# Design review: a nanobody against a TusA family sulfurtransferase

The starting design was a nanobody (VHH) modelled against the β-sheet of a sulfurtransferase TusA family protein from a Tissierellia bacterium. Nothing was measured in a lab: the structures were predicted, and each effect was judged from the computed interface.

Target: MMEVDVRGLSCPEPVMQVAAAIRSGAEEIVVLLSEAHSVANVKNYAIEHGYRVREATKGFDYLLTLEK

Starting design: QVQLQESGGGLVQAGGSLRLSCAASGNTSNILRIGWYRQAPGKERELVASISISGRTYYADSVKGRFTISRDNAKNTVYLQMNSLKPEDTAVYYCAALALFGGVVDSLKEEAYPYWGQGTQVTVSS

Computed backbone of the complex, before any changes:
């Protein structure tokens, strides 16, 4: 179970860090993001790699839950 | 800084129930997960249950089906409902908070939790 904080990071870093968590084989990954375009990119990447994605907000931040 | 205060421990007979509370105060904005650890005498500290800010829960196999973790965001408090208690559940129970300031951590590892309470004793008599 991995926790990933990519707030303040520029493309391509958010997807790269999520990709590393996915490669670790984690069944569940929680991602905290600050940018809407990063949310879209991470969501698309996770879906392409077999994860279900649930979105939420936390204040002005975005929260993604990725599950196999 | 984050302060964590446990309460609700005590002595109970096997088969009984207790509810632990963990109240968080201070700078709580970067807390991503709160968990309960326990340590029996002479044993290593183990993660019992945790709950994320998204509501996702984890339970150790030894407590699954008997313990329920929940939270009340209005009170910044996490609860551990412990049912069907066994003498093997006797331990000091610690509340721990995962806070992340960038990066990636495995929330199953103790080093992911920089903030700890002082512990509350749970004793289950046979």
């Amino acid at each position: 179970m991995m926790e990933v904080d990519v707030r303040g990071l520029s493309c391509p870093e958010p997807v790269m860090q999520v990709a590393a968590a996915i490669r670790s084989g984690a069944e569940e990954i929680v991602v905290l993001l600050s940018e809407a375009h990063s949310v879209a990119n991470v969501k698309n990447y996770a879906i392409e790699h077999g994860y279900r994605v649930r979105e939420a907000t936390k204040g002005f931040d975005y929260l993604l839950t990725l599950e196999k | 800084q984050v302060q964590l205060q446990e309460s609700g421990g005590g002595l109970v007979q096997a088969g009984g129930s207790l509810r632990l509370s963990c109240a968080a105060s201070g700078n709580t904005s970067n807390i991503l997960r709160i968990g309960w650890y326990r340590q029996a005498p002479g044993k290593e500290r183990e993660l019992v249950a945790s709950i994320s800010i998204s509501g996702r829960t984890y339970y150790a196999d030894s407590v699954k089906g008997r313990f329920t973790i929940s939270r009340d965001n209005a009170k910044n408090t996490v609860y551990l409902q412990m049912n069907s208690l066994k003498p093997e559940d006797t331990a000091v129970y610690y509340c721990a908070a995962l806070a992340l300031f960038g990066g990636v951590v495995d929330s199953l590892k103790e080093e992911a939790y920089p903030y700890w309470g002082q512990g509350t004793q749970v004793t289950v008599s046979s």

Numbering is sequential along each chain, with no antibody scheme, and all substitutions are in the binder.

CDR3 ran alongside the target's N-terminal strand, where binder Gly103, Val105 and Ser107 formed backbone-to-backbone hydrogen bonds with target Asp5, Glu3 and Met1, respectively. Binder Leu100 lay across that strand. CDR1 reached target Met1, Glu3, Arg7 and Lys58, while CDR2 covered the sheet around target Leu63 and Thr65.

## The target's N-terminal strand

The first variant combined R33S and A99V. Binder Arg33 had rested on target Met1 and formed a salt bridge with Glu3, whereas binder Ala99 had no lasting contact. The pair outperformed the start in silico and became the running best. Ser33 only grazed target Glu3 and Val99 stayed off the target, so their contacts did not explain the gain.

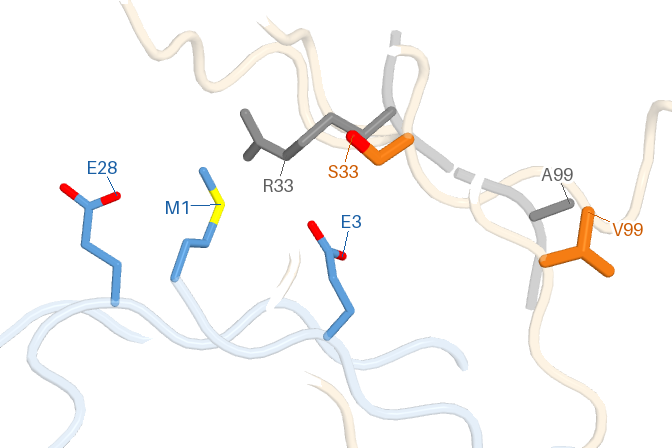
R33S and A99V near target Met1, Glu3 and Glu28, with old side chains in gray, new ones in orange and target residues in blue. Throughout, dashed lines are the polar contacts of just the one model drawn; the text counts only contacts that most of the models share.

G103W replaced the glycine whose backbone paired with target Asp5. The modelled interaction got much weaker, and the nanobody could not be placed reliably. The indole probably had no room where the two backbones met, or the loop needed a conformation that favors glycine.

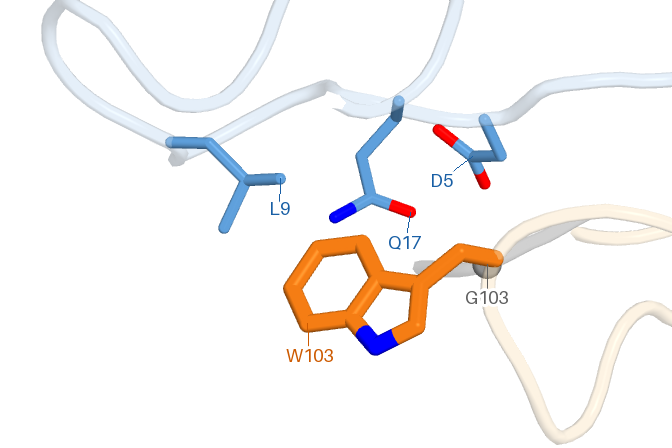
G103W with target Asp5, Leu9 and Gln17.

## CDR2 and the charged patch

R56L came with G103T, again at the glycine bonded to target Asp5. Binder Arg56 had touched target Met1 and Thr65 and formed salt bridges with Glu28 and Glu67, though it sat near the target's positive Arg54. This variant underperformed the running best in silico. No dependable pose emerged; lost salt bridges or a branched side chain at the strand pairing could have been responsible.

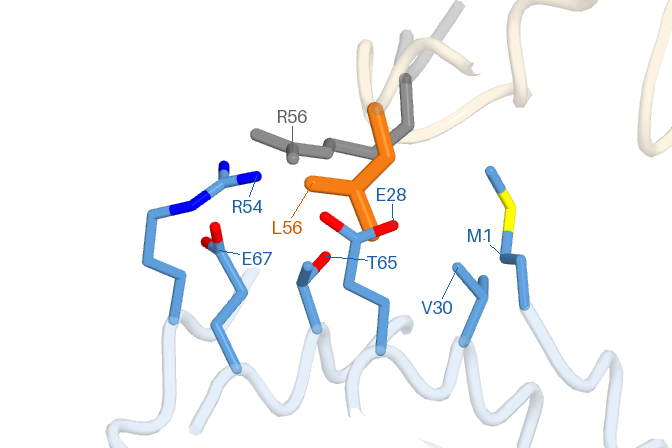
R56L among target Met1, Glu28, Arg54, Thr65 and Glu67.

S33H and R56S changed the same arginine along with the serine that grazed target Glu3. Together they were predicted to diminish binding. The pose was uncertain, perhaps because neither position now offered a full positive charge to the target's glutamates.

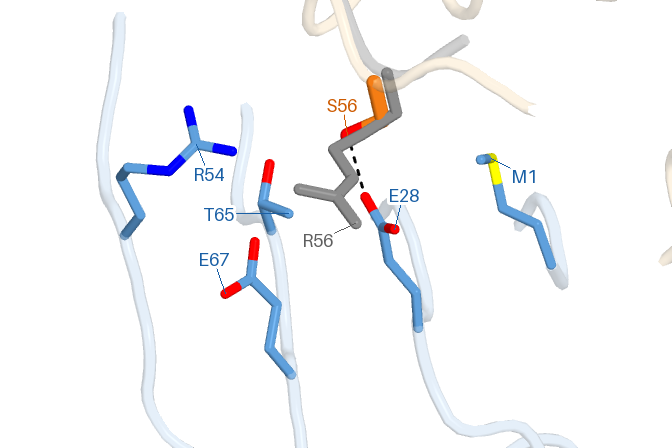
R56S beside target Glu28, Arg54 and Glu67.

The next variant carried S33R, R56G, S107A and P114N. Binder Ser33 had skimmed target Glu3, and binder Arg56 had bridged to target Glu28 and Glu67. In CDR3, Ser107 had bonded to target Met1 and touched Glu3, while Pro114 had no steady partner. The variant was predicted to bind more tightly, and all four substitutions were carried forward. Restored Arg33 lay on target Met1 and formed salt bridges with both Glu3 and Glu28, while binder Ala107 kept the backbone bond to target Met1. Gly56 hardly reached the target and Asn114 stayed clear. Arginine may have served the glutamates better from position 33, without repulsion from target Arg54, although no substitution was isolated.

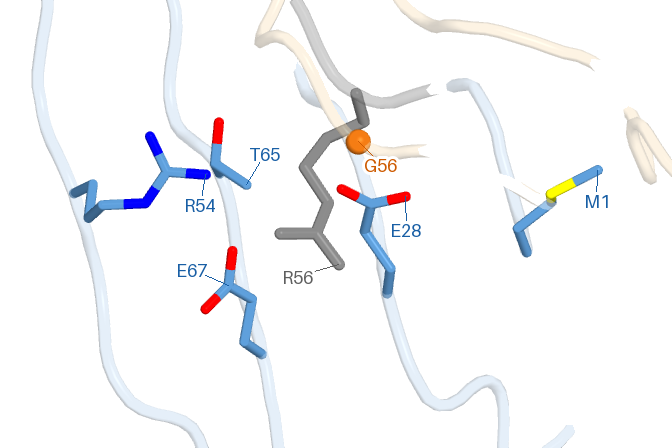
R56G with target Met1, Glu28, Arg54 and Glu67.

## CDR1 and CDR3 along the strand

N30D, V105H and A107Y were tried together. Binder Asn30 had hydrogen-bonded to target Arg7, and binder Val105 and Ala107 had paired with target Glu3 and Met1. Predicted binding fell sharply. The complex had no trustworthy pose, plausibly because the larger rings disturbed the strand pairing.

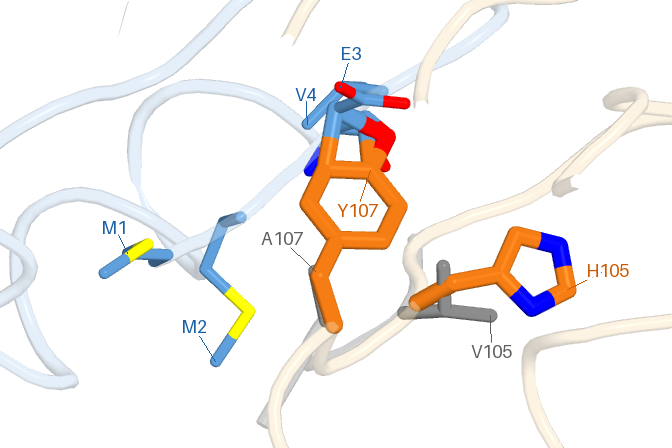
A107Y and V105H along target Met1, Met2, Glu3 and Val4.

R33K and L100Y altered the arginine bridging target Glu3 and Glu28 and the leucine covering target Glu3, Val4 and Asp5. In silico, the pair underperformed by a wide margin and left the placement unresolved. Lysine may have spanned two carboxylates less well than arginine's broad guanidinium, or tyrosine may have crowded the strand.

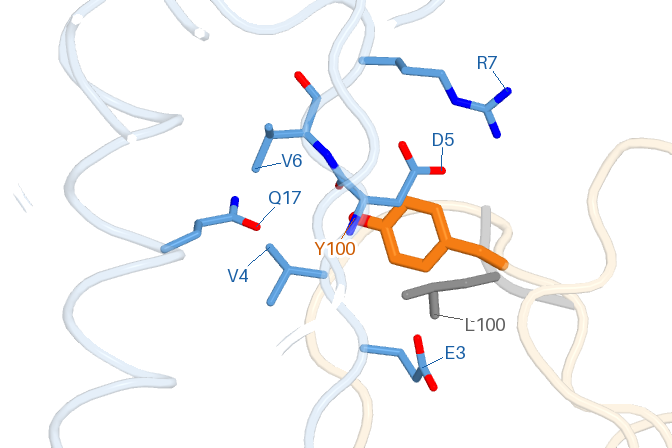
L100Y, laid onto the earlier design's pose, with target Glu3, Val4, Asp5 and Arg7.

## CDR2 on the sheet face

S54L replaced a serine that had touched and hydrogen-bonded to target Thr65. The modelled interaction got weaker. Leu54 leaned on target Leu63 instead, and binder Asn30 lost its bond to target Arg7. The new hydrophobic contact apparently did not make up for the small polar side chain.

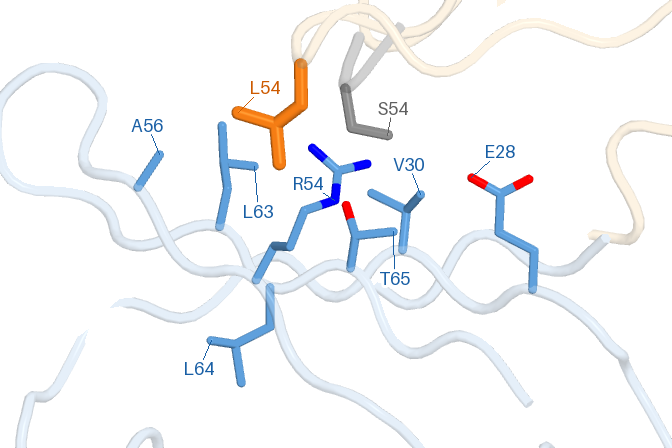
S54L near target Val30, Leu63 and Thr65.

S54G was combined with L100Y, G102L and Y113M. Binder Ser54 had bonded to target Thr65; in CDR3, Leu100 had covered the strand, Gly102 had made a backbone bond to target Asp5, and Tyr113 had no regular contact. The variant was predicted to bind far more weakly, with no reliable pose. It shared L100Y with an earlier large loss, which cast suspicion on that tyrosine without isolating it.

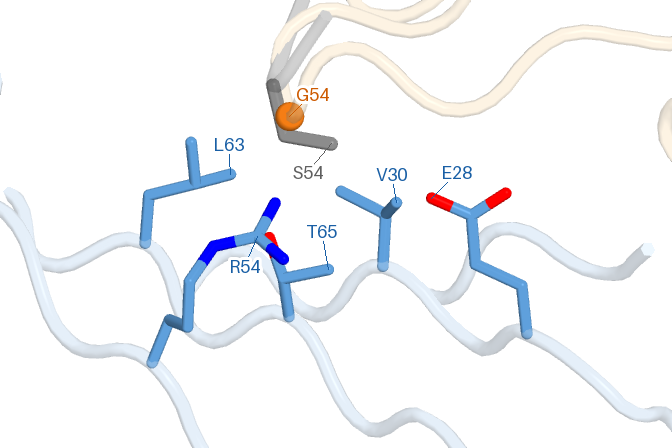
S54G with target Glu28, Val30, Leu63 and Thr65.

N30D and S52G changed the asparagine bonded to target Arg7 and a serine that brushed target Glu3, Glu28 and Val30. They were predicted to boost binding and entered the running best. Neither new residue held a steady contact, so there was no salt bridge from Asp30 to target Arg7, and the gain went unexplained.

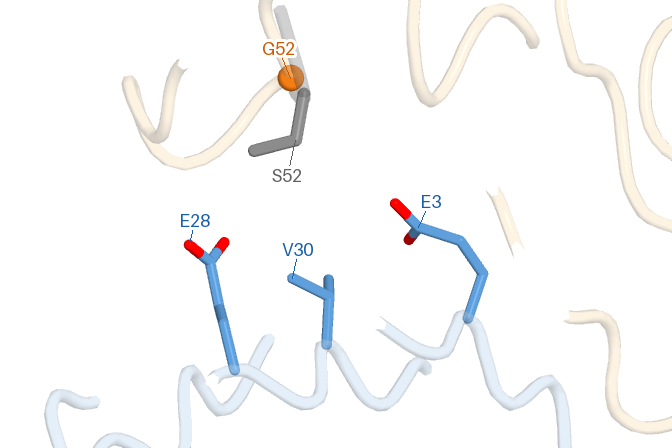
S52G beside target Glu3, Glu28 and Val30.

## Side chains over the strand

V104I added a carbon to a valine resting on target Val4. Predicted binding was essentially unchanged, and the running best kept valine. Ile104 also reached Gln17 on the target's helix, a contact that seemed to add little.

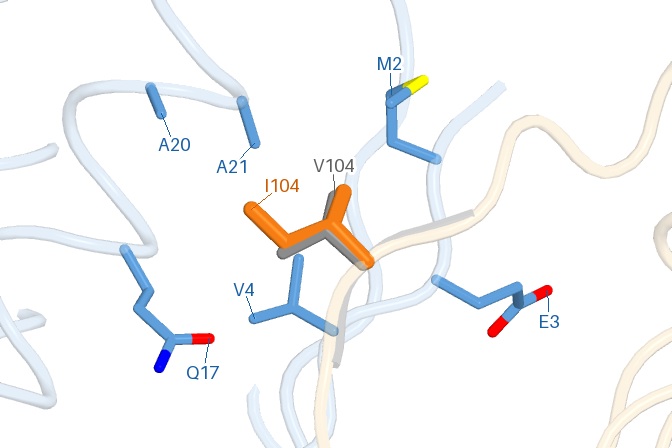
V104I with target Val4, Gln17, Ala20 and Ala21.

L98N and L100R replaced two leucines that had lain against target Glu3, the second also against Val4 and Asp5. The modelled interaction weakened greatly. Asn98 hydrogen-bonded to target Glu3, and Arg100 formed a salt bridge with target Asp5 but came close to target Arg7. Binder Arg33 also lost its bridge to target Glu28. Charge repulsion and lost nonpolar packing probably outweighed the new polar bonds.

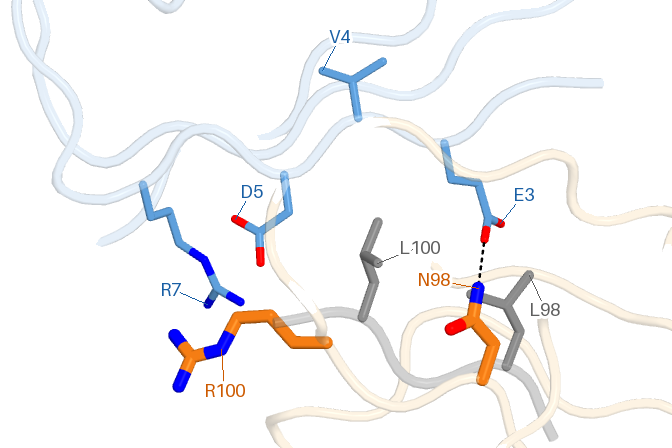
L100R and L98N over target Glu3, Val4, Asp5 and Arg7.

## Around target Leu32 and Lys58

L32N changed a CDR1 leucine that had pressed against target Glu3. It outperformed the running best in silico and was kept. Asn32 made only glancing contact with target Glu3 and Leu32, and binder Ser54 lost hydrogen bonds. A polar residue may have suited the acidic neighbor better, but the contacts gave no clear reason.

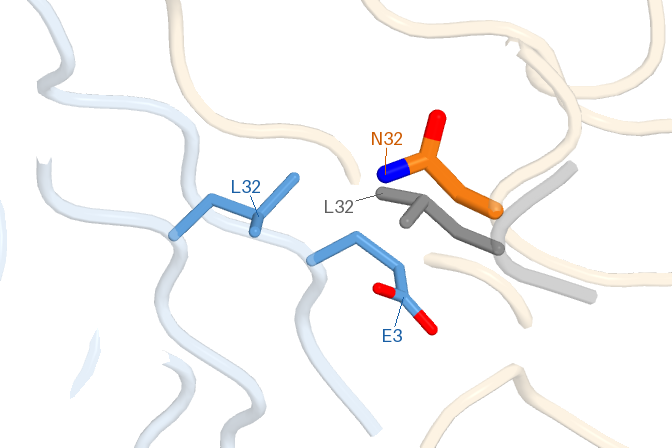
Binder L32N near target Glu3 and Leu32.

I53Y came with F101K and G102K. Binder Ile53 had sat on target Lys58 and Leu63; binder Phe101 had grazed target Asp5, to which the backbone of binder Gly102 was bonded. The combination was predicted to diminish binding severely. Tyr53 and Lys101 kept their predecessors' partners, Lys102 lay against target Asp5 and Arg7, and binder Leu100 slipped off target Val4. Positive charge near target Arg7 was again a possible cause, as was losing the glycine.

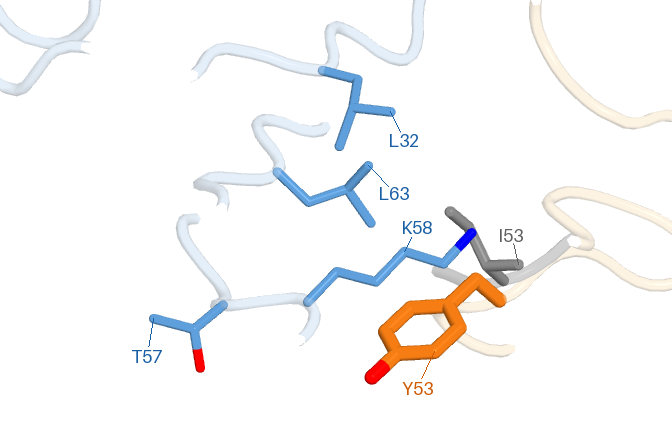
I53Y with target Leu32, Thr57, Lys58 and Leu63.

## CDR3 at the ends of the strand

G103H put an imidazole on the residue paired with target Asp5. The variant underperformed heavily in silico and had no credible pose. As with tryptophan, the side chain probably obstructed the close approach of the backbones.

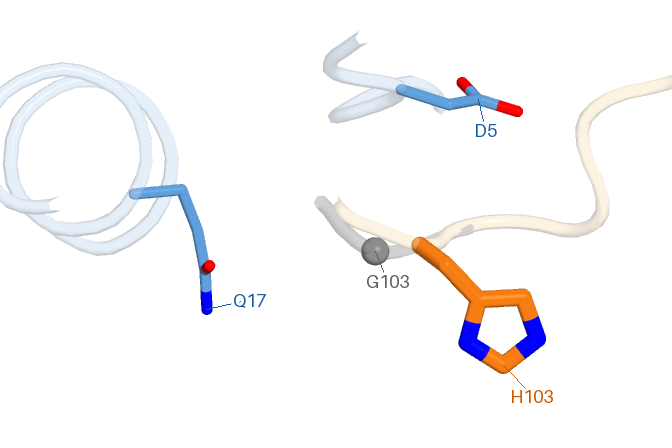
G103H beside target Asp5 and Gln17.

G52S, F101Y and L108S were made together. Binder Gly52 had lacked a steady contact, Phe101 had skimmed target Asp5, and binder Leu108 had rested on target Met1. The modelled interaction got stronger, and all three were kept. Each new residue touched the target only lightly, while binder Tyr58 regained contact with target Met1. That adjustment may have helped, but no single substitution could be credited.

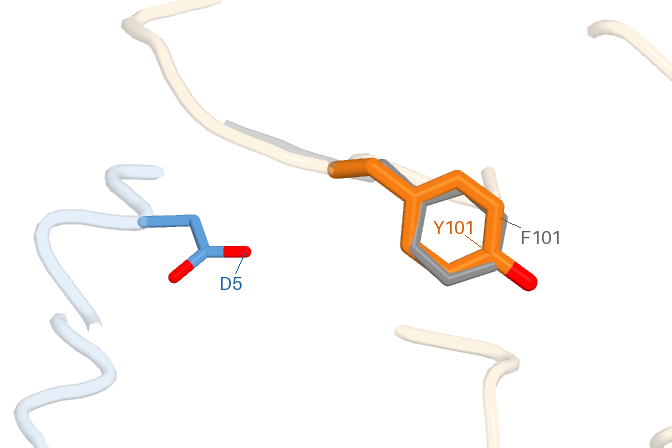
F101Y near target Asp5.

## The whole interface

That last variant was the overall best and was predicted to bind far more tightly than the start. It carried N30D, L32N, R56G, A99V, F101Y, S107A, L108S and P114N.

Final design: QVQLQESGGGLVQAGGSLRLSCAASGNTSDINRIGWYRQAPGKERELVASISISGGTYYADSVKGRFTISRDNAKNTVYLQMNSLKPEDTAVYYCAALVLYGGVVDASKEEAYNYWGQGTQVTVSS

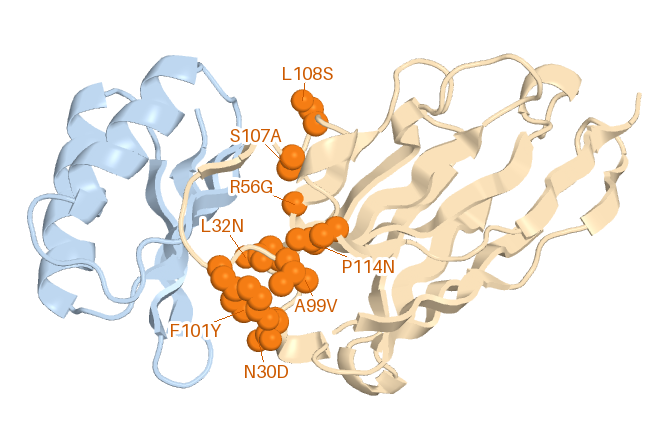
The final complex, with the target in pale blue, the binder in pale orange and side chains that differ from the start as orange spheres.

The predictions favored a CDR3 paired with the target's N-terminal strand through compact residues: glycine at 103, the best-supported requirement, with valine at 105 and alanine or serine at 107. Around these, they favored keeping binder Gly102, leucines at 98 and 100, and valine or isoleucine at 104. On the sheet, the preferred binder had Arg33 between target Glu3 and Glu28, Ile53 on target Lys58 and Leu63, and a small polar Ser54 by target Thr65. Binder Ser29 bonded to target Lys58, and binder Tyr58 covered target Met1. Asparagine was preferred to leucine at binder position 32, and binder Arg56 proved dispensable in a design with Arg33.

The predictions disfavored bulk at binder position 103 and leucine at 54. On the evidence of combined substitutions only, they also argued against aromatic rings at 100, 105 and 107, and against positive side chains near target Arg7.